# Editing a minibinder against restriction endonuclease subunit M

The target is restriction endonuclease subunit M from Chloroflexota, possibly a single domain of it.

Target sequence: MSDFSKMLAKVEEHLAATPERSDMVHDLLAFLAEEMIRLNQEKRAVQKDFLEWLITTVKVQPDKEGKAGLDVLVGKAKLSDFPGDYQKGEPHLSPDEVLDILQKNKAKLGVRLSDTAALPNQIKTRYTTALEHALPLKEKLSQTDRLIDQIVYRLYGLSEDEIKVVEGKNV

Starting binder: MSRKERFTRAFRLLLDVFKPFMKMDDEARRNIAILLDPDMDVDDPAERVRHLRALGRFKKLMRRSLEEAEN

Predicted structure:
């Protein structure tokens, strides 16, 4: 039984108890909500660390309008959220996709990516390290968010059919 | 405890945790008003669905706000 399934079974046990142990369920819910905050902060720190290193390493040049860093790049939205949005099921960028975005912005960089393999390889290695930290956090955010939903549904006493309606599934 | 009481308590817990990070625009205020409506009829399926869709929108705003908090 997965940890997710074990937690939900425990929630159901508490709610079925006589007397009902709803305080324990609400305590779990509050903990999970605080975990969402902590996990988001940790994931954003990993993303910021890589992106600041990248901007510095490829020497992104400010534009004429005073924009700097990521804001000058075409593709900045994908770079900023390189692990992918777990709510939309978006995959992370591959290392080659990161390099492709940089190459499309080559006029804005203070380095030449095409002169040697050394810098592109350094970028791919550093990016892979960032992913190794960011992707477990993305997964834990997804699991924690879903667990919060499922606990709320049980607290409200929704049927499986009502849950399908709320989540946009046909019943 | 009634299921309305269970839900109201759960939402207050979520709101208390996430509110400092949320932008309280008109959409957020509308969803919170739906979720806190004292006259909500828990036995009407349409009102339950409306209530829970407002929760879904609140949680999407919460997540987006947490991701944008340092911008």
């Amino acid at each position: 039984m997965s940890d997710f399934s074990k937690m939900l079974a425990k929630v159901e046990e508490h709610l079925a108890a006589t007397p009902e142990r709803s305080d324990m369920v609400h305590d779990l819910l509050a903990f999970l909500a605080e975990e969402m905050i902590r996990l988001n902060q940790e994931k954003r720190a990993v993303q910021k660390d890589f992106l600041e290193w990248l901007i510095t390493t490829v020497k992104v040049q400010p534009d004429k309008e005073g924009k700097a860093g990521l804001d000058v790049l075409v593709g900045k939205a994908k770079l900023s959220d390189f692990p992918g949005d777990y709510q939309k099921g978006e995959p992370h960028l591959s290392p080659d996709e990161v390099l492709d975005i940089l190459q499309k912005n080559k006029a804005k960089l203070g380095v030449r990516l095409s002169d040697t393999a050394a810098l592109p390889n350094q970028i791919k290695t550093r990016y892979t390290t960032a992913l190794e930290h960011a992707l477990p956090l993305k997964e834990k955010l997804s699991q924690t968010d879903r667990l919060i939903d499922q606990i709320v549904y049980r607290l409200y006493g929704l049927s499986e059919d009502e849950i399908k309606v709320v989540e946009g599934k046909n019943v | 405890m009634s299921r309305k009481e269970r839900f109201t308590r759960a939402f207050r817990l979520l709101l208390d945790v996430f509110k400092p990070f949320m932008k309280m625009d008109d959409e957020a205020r509308r969803n919170i008003a739906i979720l806190l409506d004292p006259d909500m009829d828990v036995d009407d399926p349409a009102e339950r669905v409306r209530h829970l869709r407002a929760l879904g929108r609140f949680k999407k705003l919460m997540r987006r706000s947490l991701e944008e908090a340092e911008n």

Nothing here was measured: every structure and effect comes from computational prediction.

## 1. Arg9His and His51Trp

Binder Arg9 forms a salt bridge with target Asp23 and leans on His26, while binder His51 hydrogen-bonds to target Tyr156. Imagine a mutant with Arg9His and His51Trp: how would its affinity compare?

It is predicted to be far lower. His9 and Trp51 still meet the target's rings, but both polar bonds disappear. Either loss could be responsible.

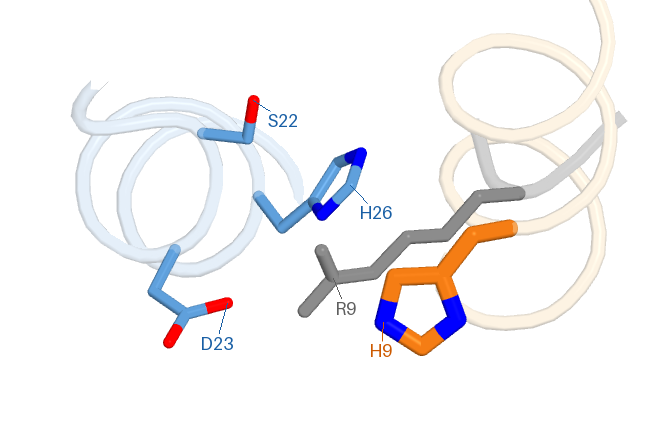
Arg9His beside target Ser22, Asp23 and His26, with the old side chain gray, the new one orange and target residues blue. Each close-up shows one of several predicted models, with close polar atoms joined by dashes; the description keeps to bonds found in a majority of the models.

## 2. Phe21Tyr

Binder Phe21, in the first helix, rests against target Ile37. Does Phe21Tyr leave binding unchanged?

No, predicted binding goes up, and this mutant becomes the working design. Tyr21 keeps the same partner, while binder Lys59 gains a hydrogen bond to target Tyr153. The added hydroxyl finds no partner itself, so the benefit may be indirect.

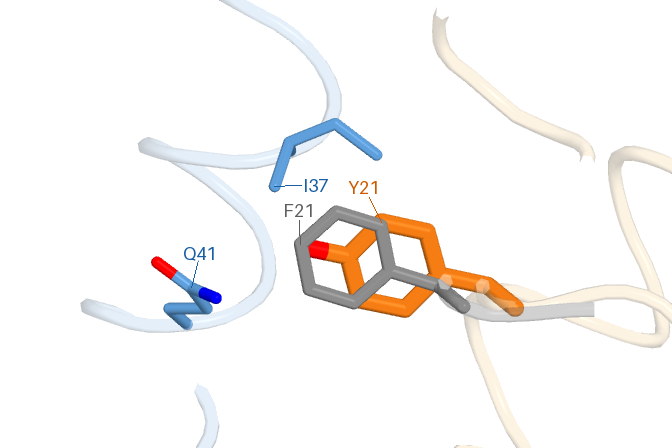
Phe21Tyr beside target Ile37 and Gln41.

## 3. Leu52Val and Gly56Asp

In the binder's third helix, Leu52 nestles among target Tyr156, Leu158, Glu162 and Val166, and Gly56 grazes Val166. Do Leu52Val and Gly56Asp sacrifice binding strength?

Yes, in the prediction. The shorter Val52 reaches only target Tyr153 and Val166, and Asp56 lands near the target's negative Asp149. Poorer packing, repulsion or both could explain it.

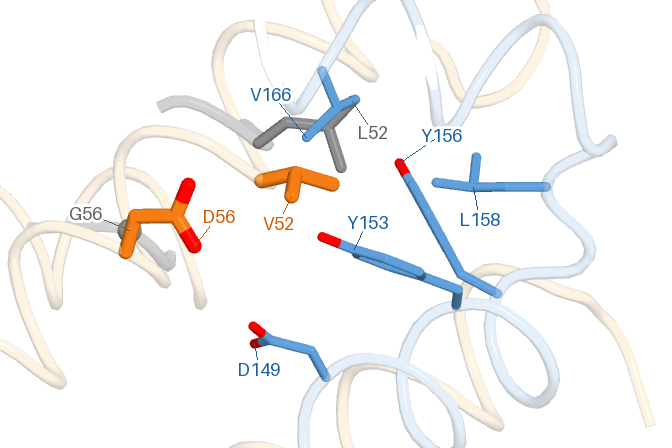
Leu52Val and Gly56Asp overlaid near target Asp149, Tyr153, Tyr156, Leu158 and Val166.

## 4. Ala10Leu and Leu52Ile

Binder Ala10 lightly brushes target His26, Leu29 and Leu155, while binder Leu52 occupies the patch around target Leu158. Are Ala10Leu and Leu52Ile expected to enhance or reduce affinity?

They are expected to reduce it sharply. Leu10 presses on target Leu29, Val152 and Leu155, Ile52 trades target Glu162 for Tyr153, and the binder shifts. Extra bulk at 10 or branching near the backbone at 52 may disturb the fit.

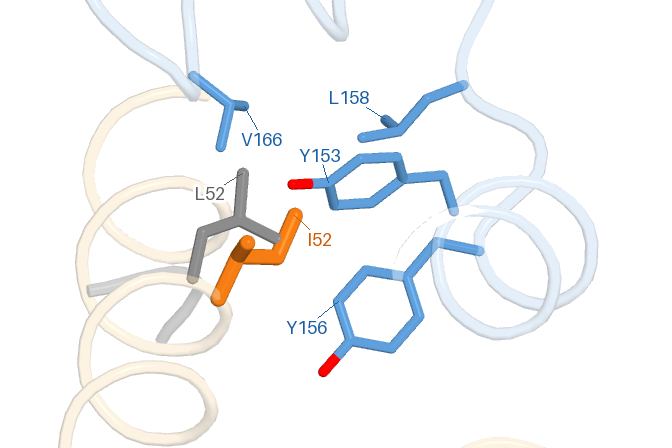
Leu52Ile overlaid near target Tyr153, Tyr156, Leu158 and Val166.

## 5. Glu70Gln

Near the binder's end, Glu70 lies against target Arg44. What does Glu70Gln do to affinity?

It lowers predicted affinity. Gln70 hardly reaches the arginine. Since the two side chains are similar in size, the missing negative charge is the likely cause.

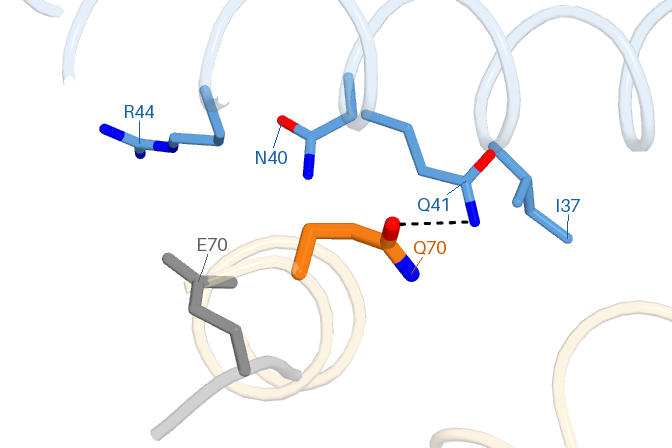
Glu70Gln near target Ile37, Asn40, Gln41 and Arg44.

## 6. Arg6Phe and Tyr21Trp

Binder Arg6 pairs with target Glu20 and touches His26 and Leu155; binder Tyr21 sits on target Ile37. How would a mutant with Arg6Phe and Tyr21Trp compare with the working design?

Its predicted affinity is much lower. Phe6 gives up the salt bridge but adds target Leu15 and Ser22, and Trp21 adds target Gln41. Binder Val17 loses target Ile37, so one of the bulky rings may unsettle neighbouring packing.

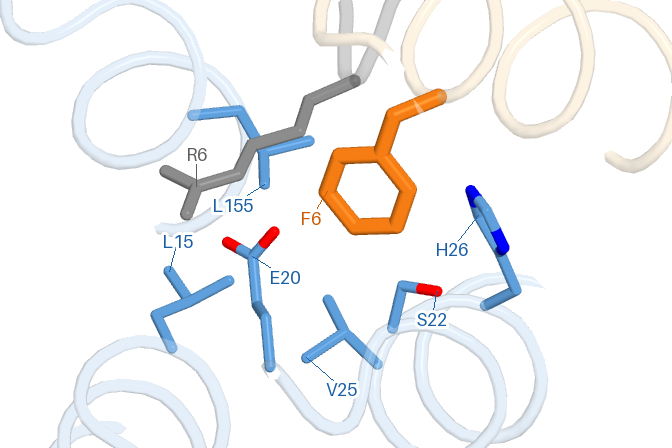
Arg6Phe among target Leu15, Glu20, Ser22, His26 and Leu155.

## 7. Arg48Asn and Ala69Glu

Binder Arg48 makes a salt bridge with target Glu162, and binder Ala69 skims target Arg44. Is binding unchanged by Arg48Asn and Ala69Glu?

No, modelled binding goes down. Asn48 only grazes target Leu158, and Glu69 finds no lasting partner. The lost charge pair is a plausible cause, though the edits are not separated.

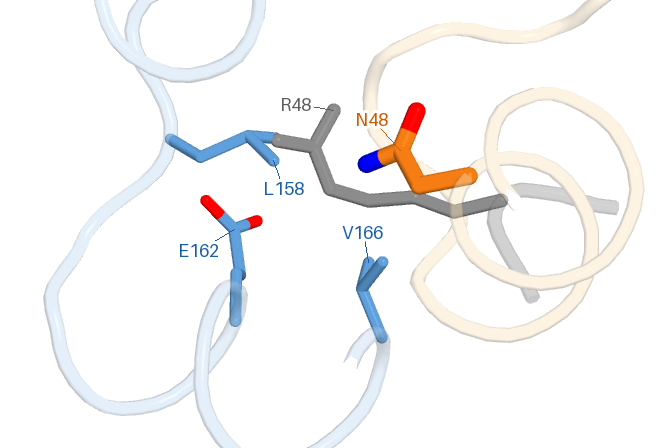
Arg48Asn overlaid near target Leu158, Glu162 and Val166.

## 8. Phe7Trp and Leu13Ile

Binder Phe7 lies on target Val152 and Tyr156, and binder Leu13 on target His26. Do Phe7Trp and Leu13Ile cost binding strength?

No, predicted strength improves, and both enter the working design. Trp7 hydrogen-bonds to the backbone of target Tyr156, while Ile13 extends its contact to target Leu29 and Ala30. Either the bond or the broader nonpolar packing could help.

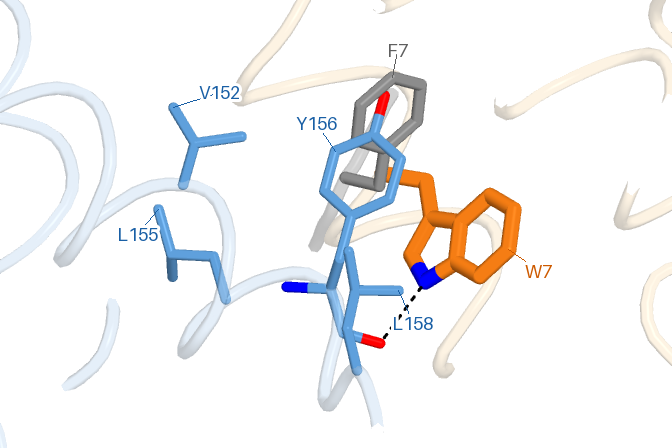
Phe7Trp beside target Val152, Leu155, Tyr156 and Leu158.

## 9. Arg6Thr

Binder Arg6 still pairs with target Glu20 and touches Leu155. Should Arg6Thr enhance or reduce affinity?

It is expected to do neither. Thr6 retains only target Leu155, so the salt bridge appears dispensable and probably does not explain mutant 6. Arg6 stays.

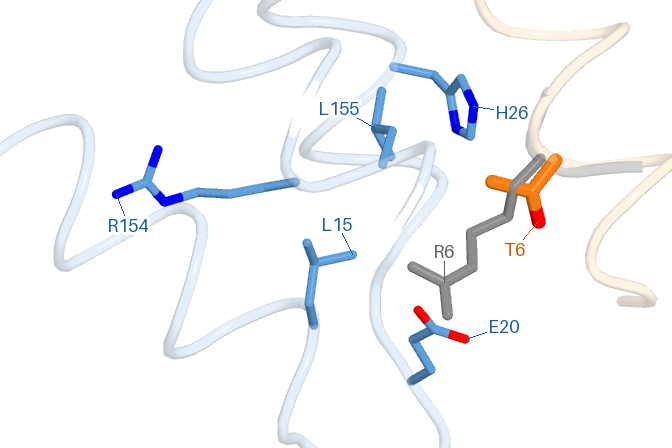
Arg6Thr near target Glu20, His26 and Leu155.

## 10. Trp7Phe

Binder Trp7 rests on target Tyr156 and bonds to its backbone. What does the reversal Trp7Phe do to affinity?

It leaves predicted affinity about the same. Phe7 loses the hydrogen bonding but regains target Val152. This points to Leu13Ile as the main source of the gain in mutant 8. The working design keeps Trp7.

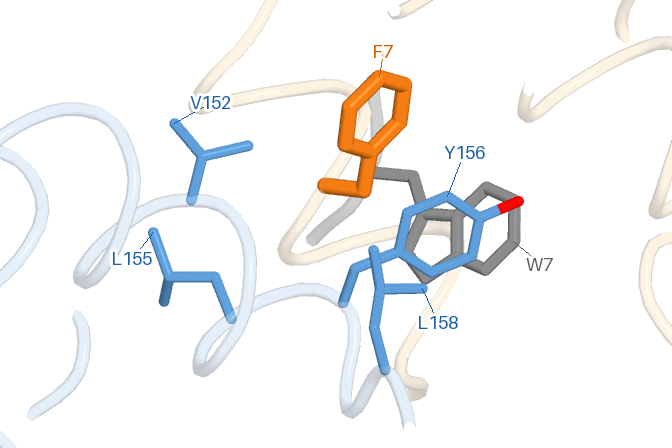
Trp7Phe beside target Val152, Leu155, Tyr156 and Leu158.

## 11. Glu67Leu

Binder Glu67 has a backbone hydrogen bond with target Arg44 and sits near the like-charged Asp85. Picture the Glu67Leu mutant: how would it compare?

Its computed affinity is comparable, and Glu67 stays. Leu67 just brushes target Asp85 and Gln87. Relief from repulsion may offset the lost bond, or neither may matter much.

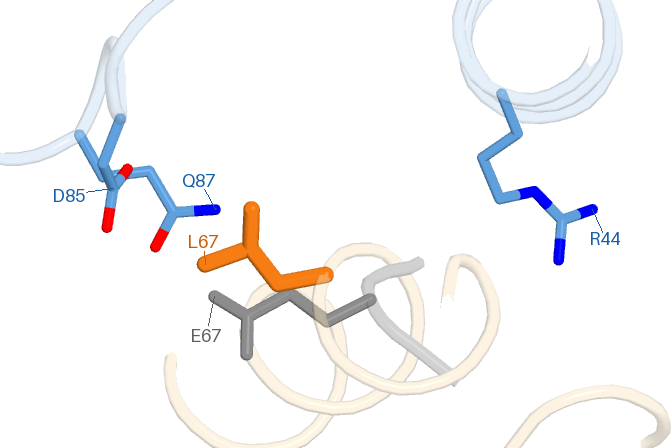
Glu67Leu near target Arg44, Asp85 and Gln87.

## 12. Arg63Asn

Binder Arg63 forms salt bridges with target Asp145 and Asp149 and lies against Gln87. Does Arg63Asn leave binding unchanged?

Yes, roughly, in the prediction, so Arg63 remains. Asn63 hydrogen-bonds to target Gln87 and Asp145, and binder Lys59 picks up a salt bridge to Asp145. These replacements probably compensate.

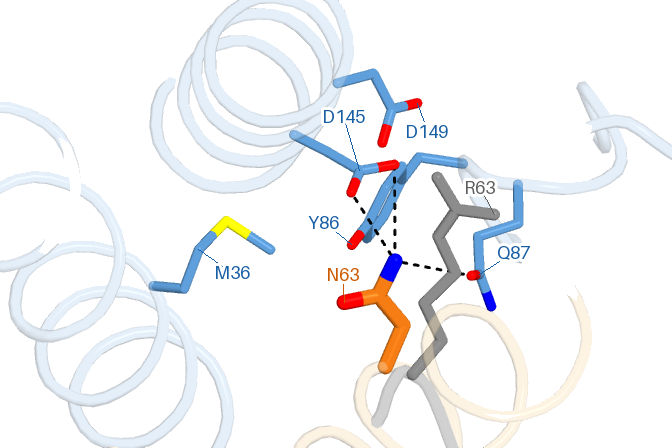
Arg63Asn near target Gln87, Asp145 and Asp149.

## 13. Met1Phe and Phe11Tyr

Binder Met1 touches target His26, and binder Phe11 is at the fringe of target Tyr156. Do Met1Phe and Phe11Tyr sacrifice strength?

Yes, the predicted loss is large. Phe1 adds target Ser22, and Tyr11 stays marginal. Binder Arg9 loses its salt bridge to target Asp23, but the contacts do not clearly explain so steep a fall.

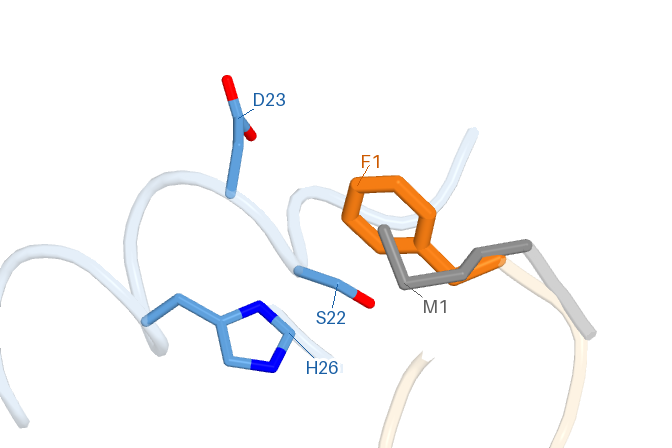
Met1Phe beside target Ser22, Asp23 and His26.

## 14. Phe18Gln

Binder Phe18 covers the nonpolar patch of target Ala33, Met36 and Ile37. Is Phe18Gln expected to enhance or reduce affinity?

It is expected to enhance it, and this mutant becomes the working design. Gln18 scarcely meets target Ala33, but the binder repositions: its Leu66 now covers that patch, its Trp7 reaches target Leu158, and its Arg9 switches from target Asp23 to Glu20. Removing the ring may allow a better overall fit.

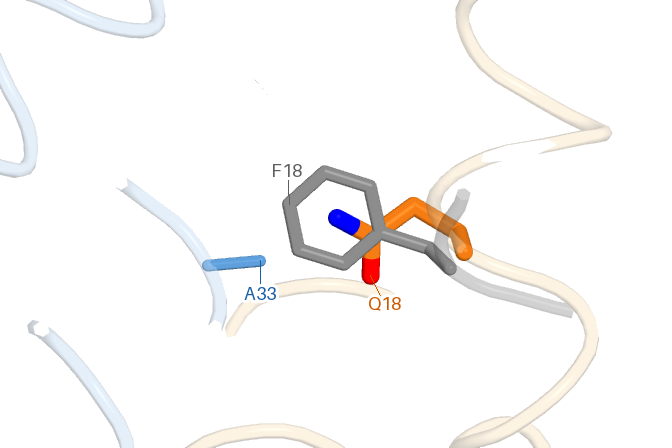
Phe18Gln overlaid near target Ala33.

## 15. Lys59Leu and Ser65Gly

Binder Lys59 pairs with target Asp149 and hydrogen-bonds to Tyr153; binder Ser65 has no regular partner. What do Lys59Leu and Ser65Gly do to affinity?

They leave predicted affinity much as it was, and neither is kept. Leu59 makes only glancing contacts and Gly65 has no steady ones. The lysine's bonds seem expendable, perhaps because binder Arg63 also engages target Asp149.

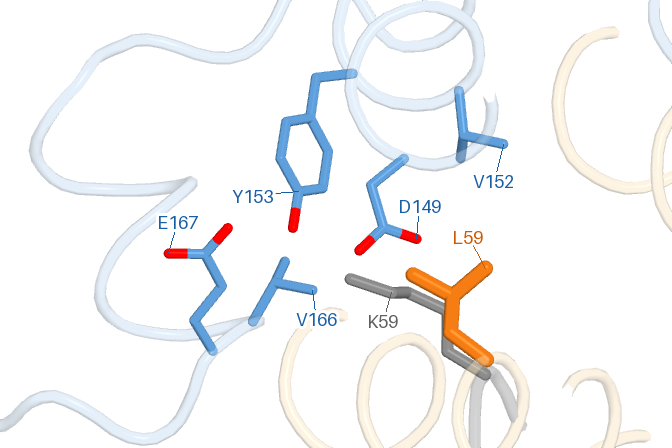
Lys59Leu near target Asp149, Val152, Tyr153 and Val166.

## 16. Arg63Lys

Binder Arg63 still bridges target Asp145 and Asp149 and touches Gln87. How would an Arg63Lys mutant compare?

Its predicted affinity is similar, so Arg63 stays. Lys63 reproduces those contacts, suggesting that either long, positive side chain suits this acidic spot.

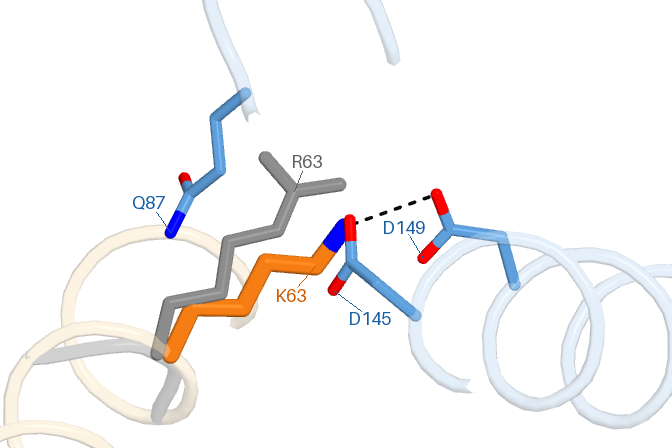
Arg63Lys near target Gln87, Asp145 and Asp149.

## 17. Glu70Asp

Binder Glu70 now forms a salt bridge with target Arg44. Is binding unchanged by Glu70Asp?

Yes, modelled binding holds about level, and Glu70 remains. The shorter Asp70 loses the bridge and only grazes target Gln41. Nearby negative charge may be enough, which would fit Glu70Gln, although that edit was made in an earlier design.

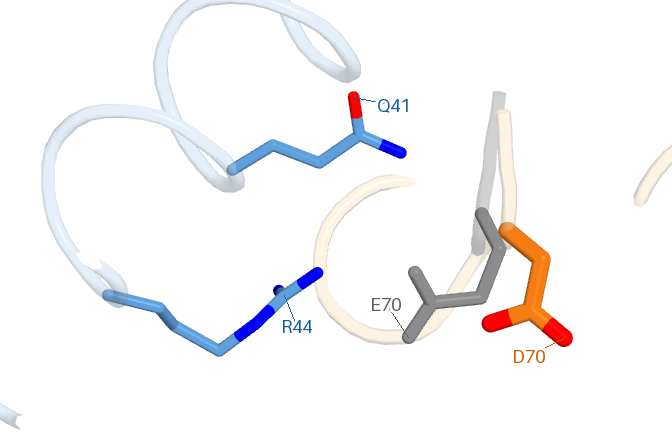
Glu70Asp near target Gln41 and Arg44.

## What this target wants

The best design overall is mutant 14, carrying Phe7Trp, Leu13Ile, Phe18Gln and Phe21Tyr. It is predicted to bind far better than the starting binder, with a confidently modelled interface.

Final binder: MSRKERWTRAFRILLDVQKPYMKMDDEARRNIAILLDPDMDVDDPAERVRHLRALGRFKKLMRRSLEEAEN

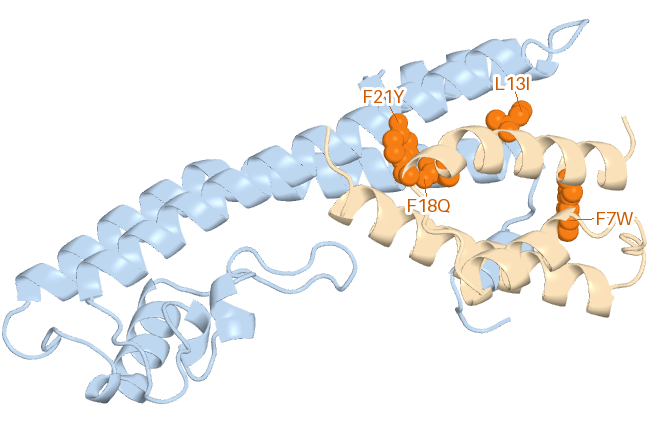
The final complex, with the target pale blue, the binder pale orange and side chains changed from the start as orange spheres.

The predictions favor nonpolar packing from two binder helices. The first offers Trp or Phe at 7 to target Tyr156, Ile13 to target His26 and Leu155, Val17 to target Leu29 and Ala30, and Tyr21 to target Ile37. The third sets Leu52 and Leu55 against the surface around target Val166, and Leu66 against target Ala33, Met36 and Ile37. At binder position 18, glutamine is favored over phenylalanine despite touching less.

Among polar positions, the predictions favor an acid at binder 70, near target Arg44. Keeping binder Arg9, Arg48 and His51 looks prudent, though each was changed only alongside another edit. Binder positions 6, 59, 63 and 67 tolerate some substitutions.

The main things to avoid are a neutral amide at binder 70 and, on the weaker evidence of paired edits, valine or isoleucine at 52, an acid at 56 facing target Asp149, and added bulk at 1, 6, 10, 11 or 51, or beyond tyrosine at 21.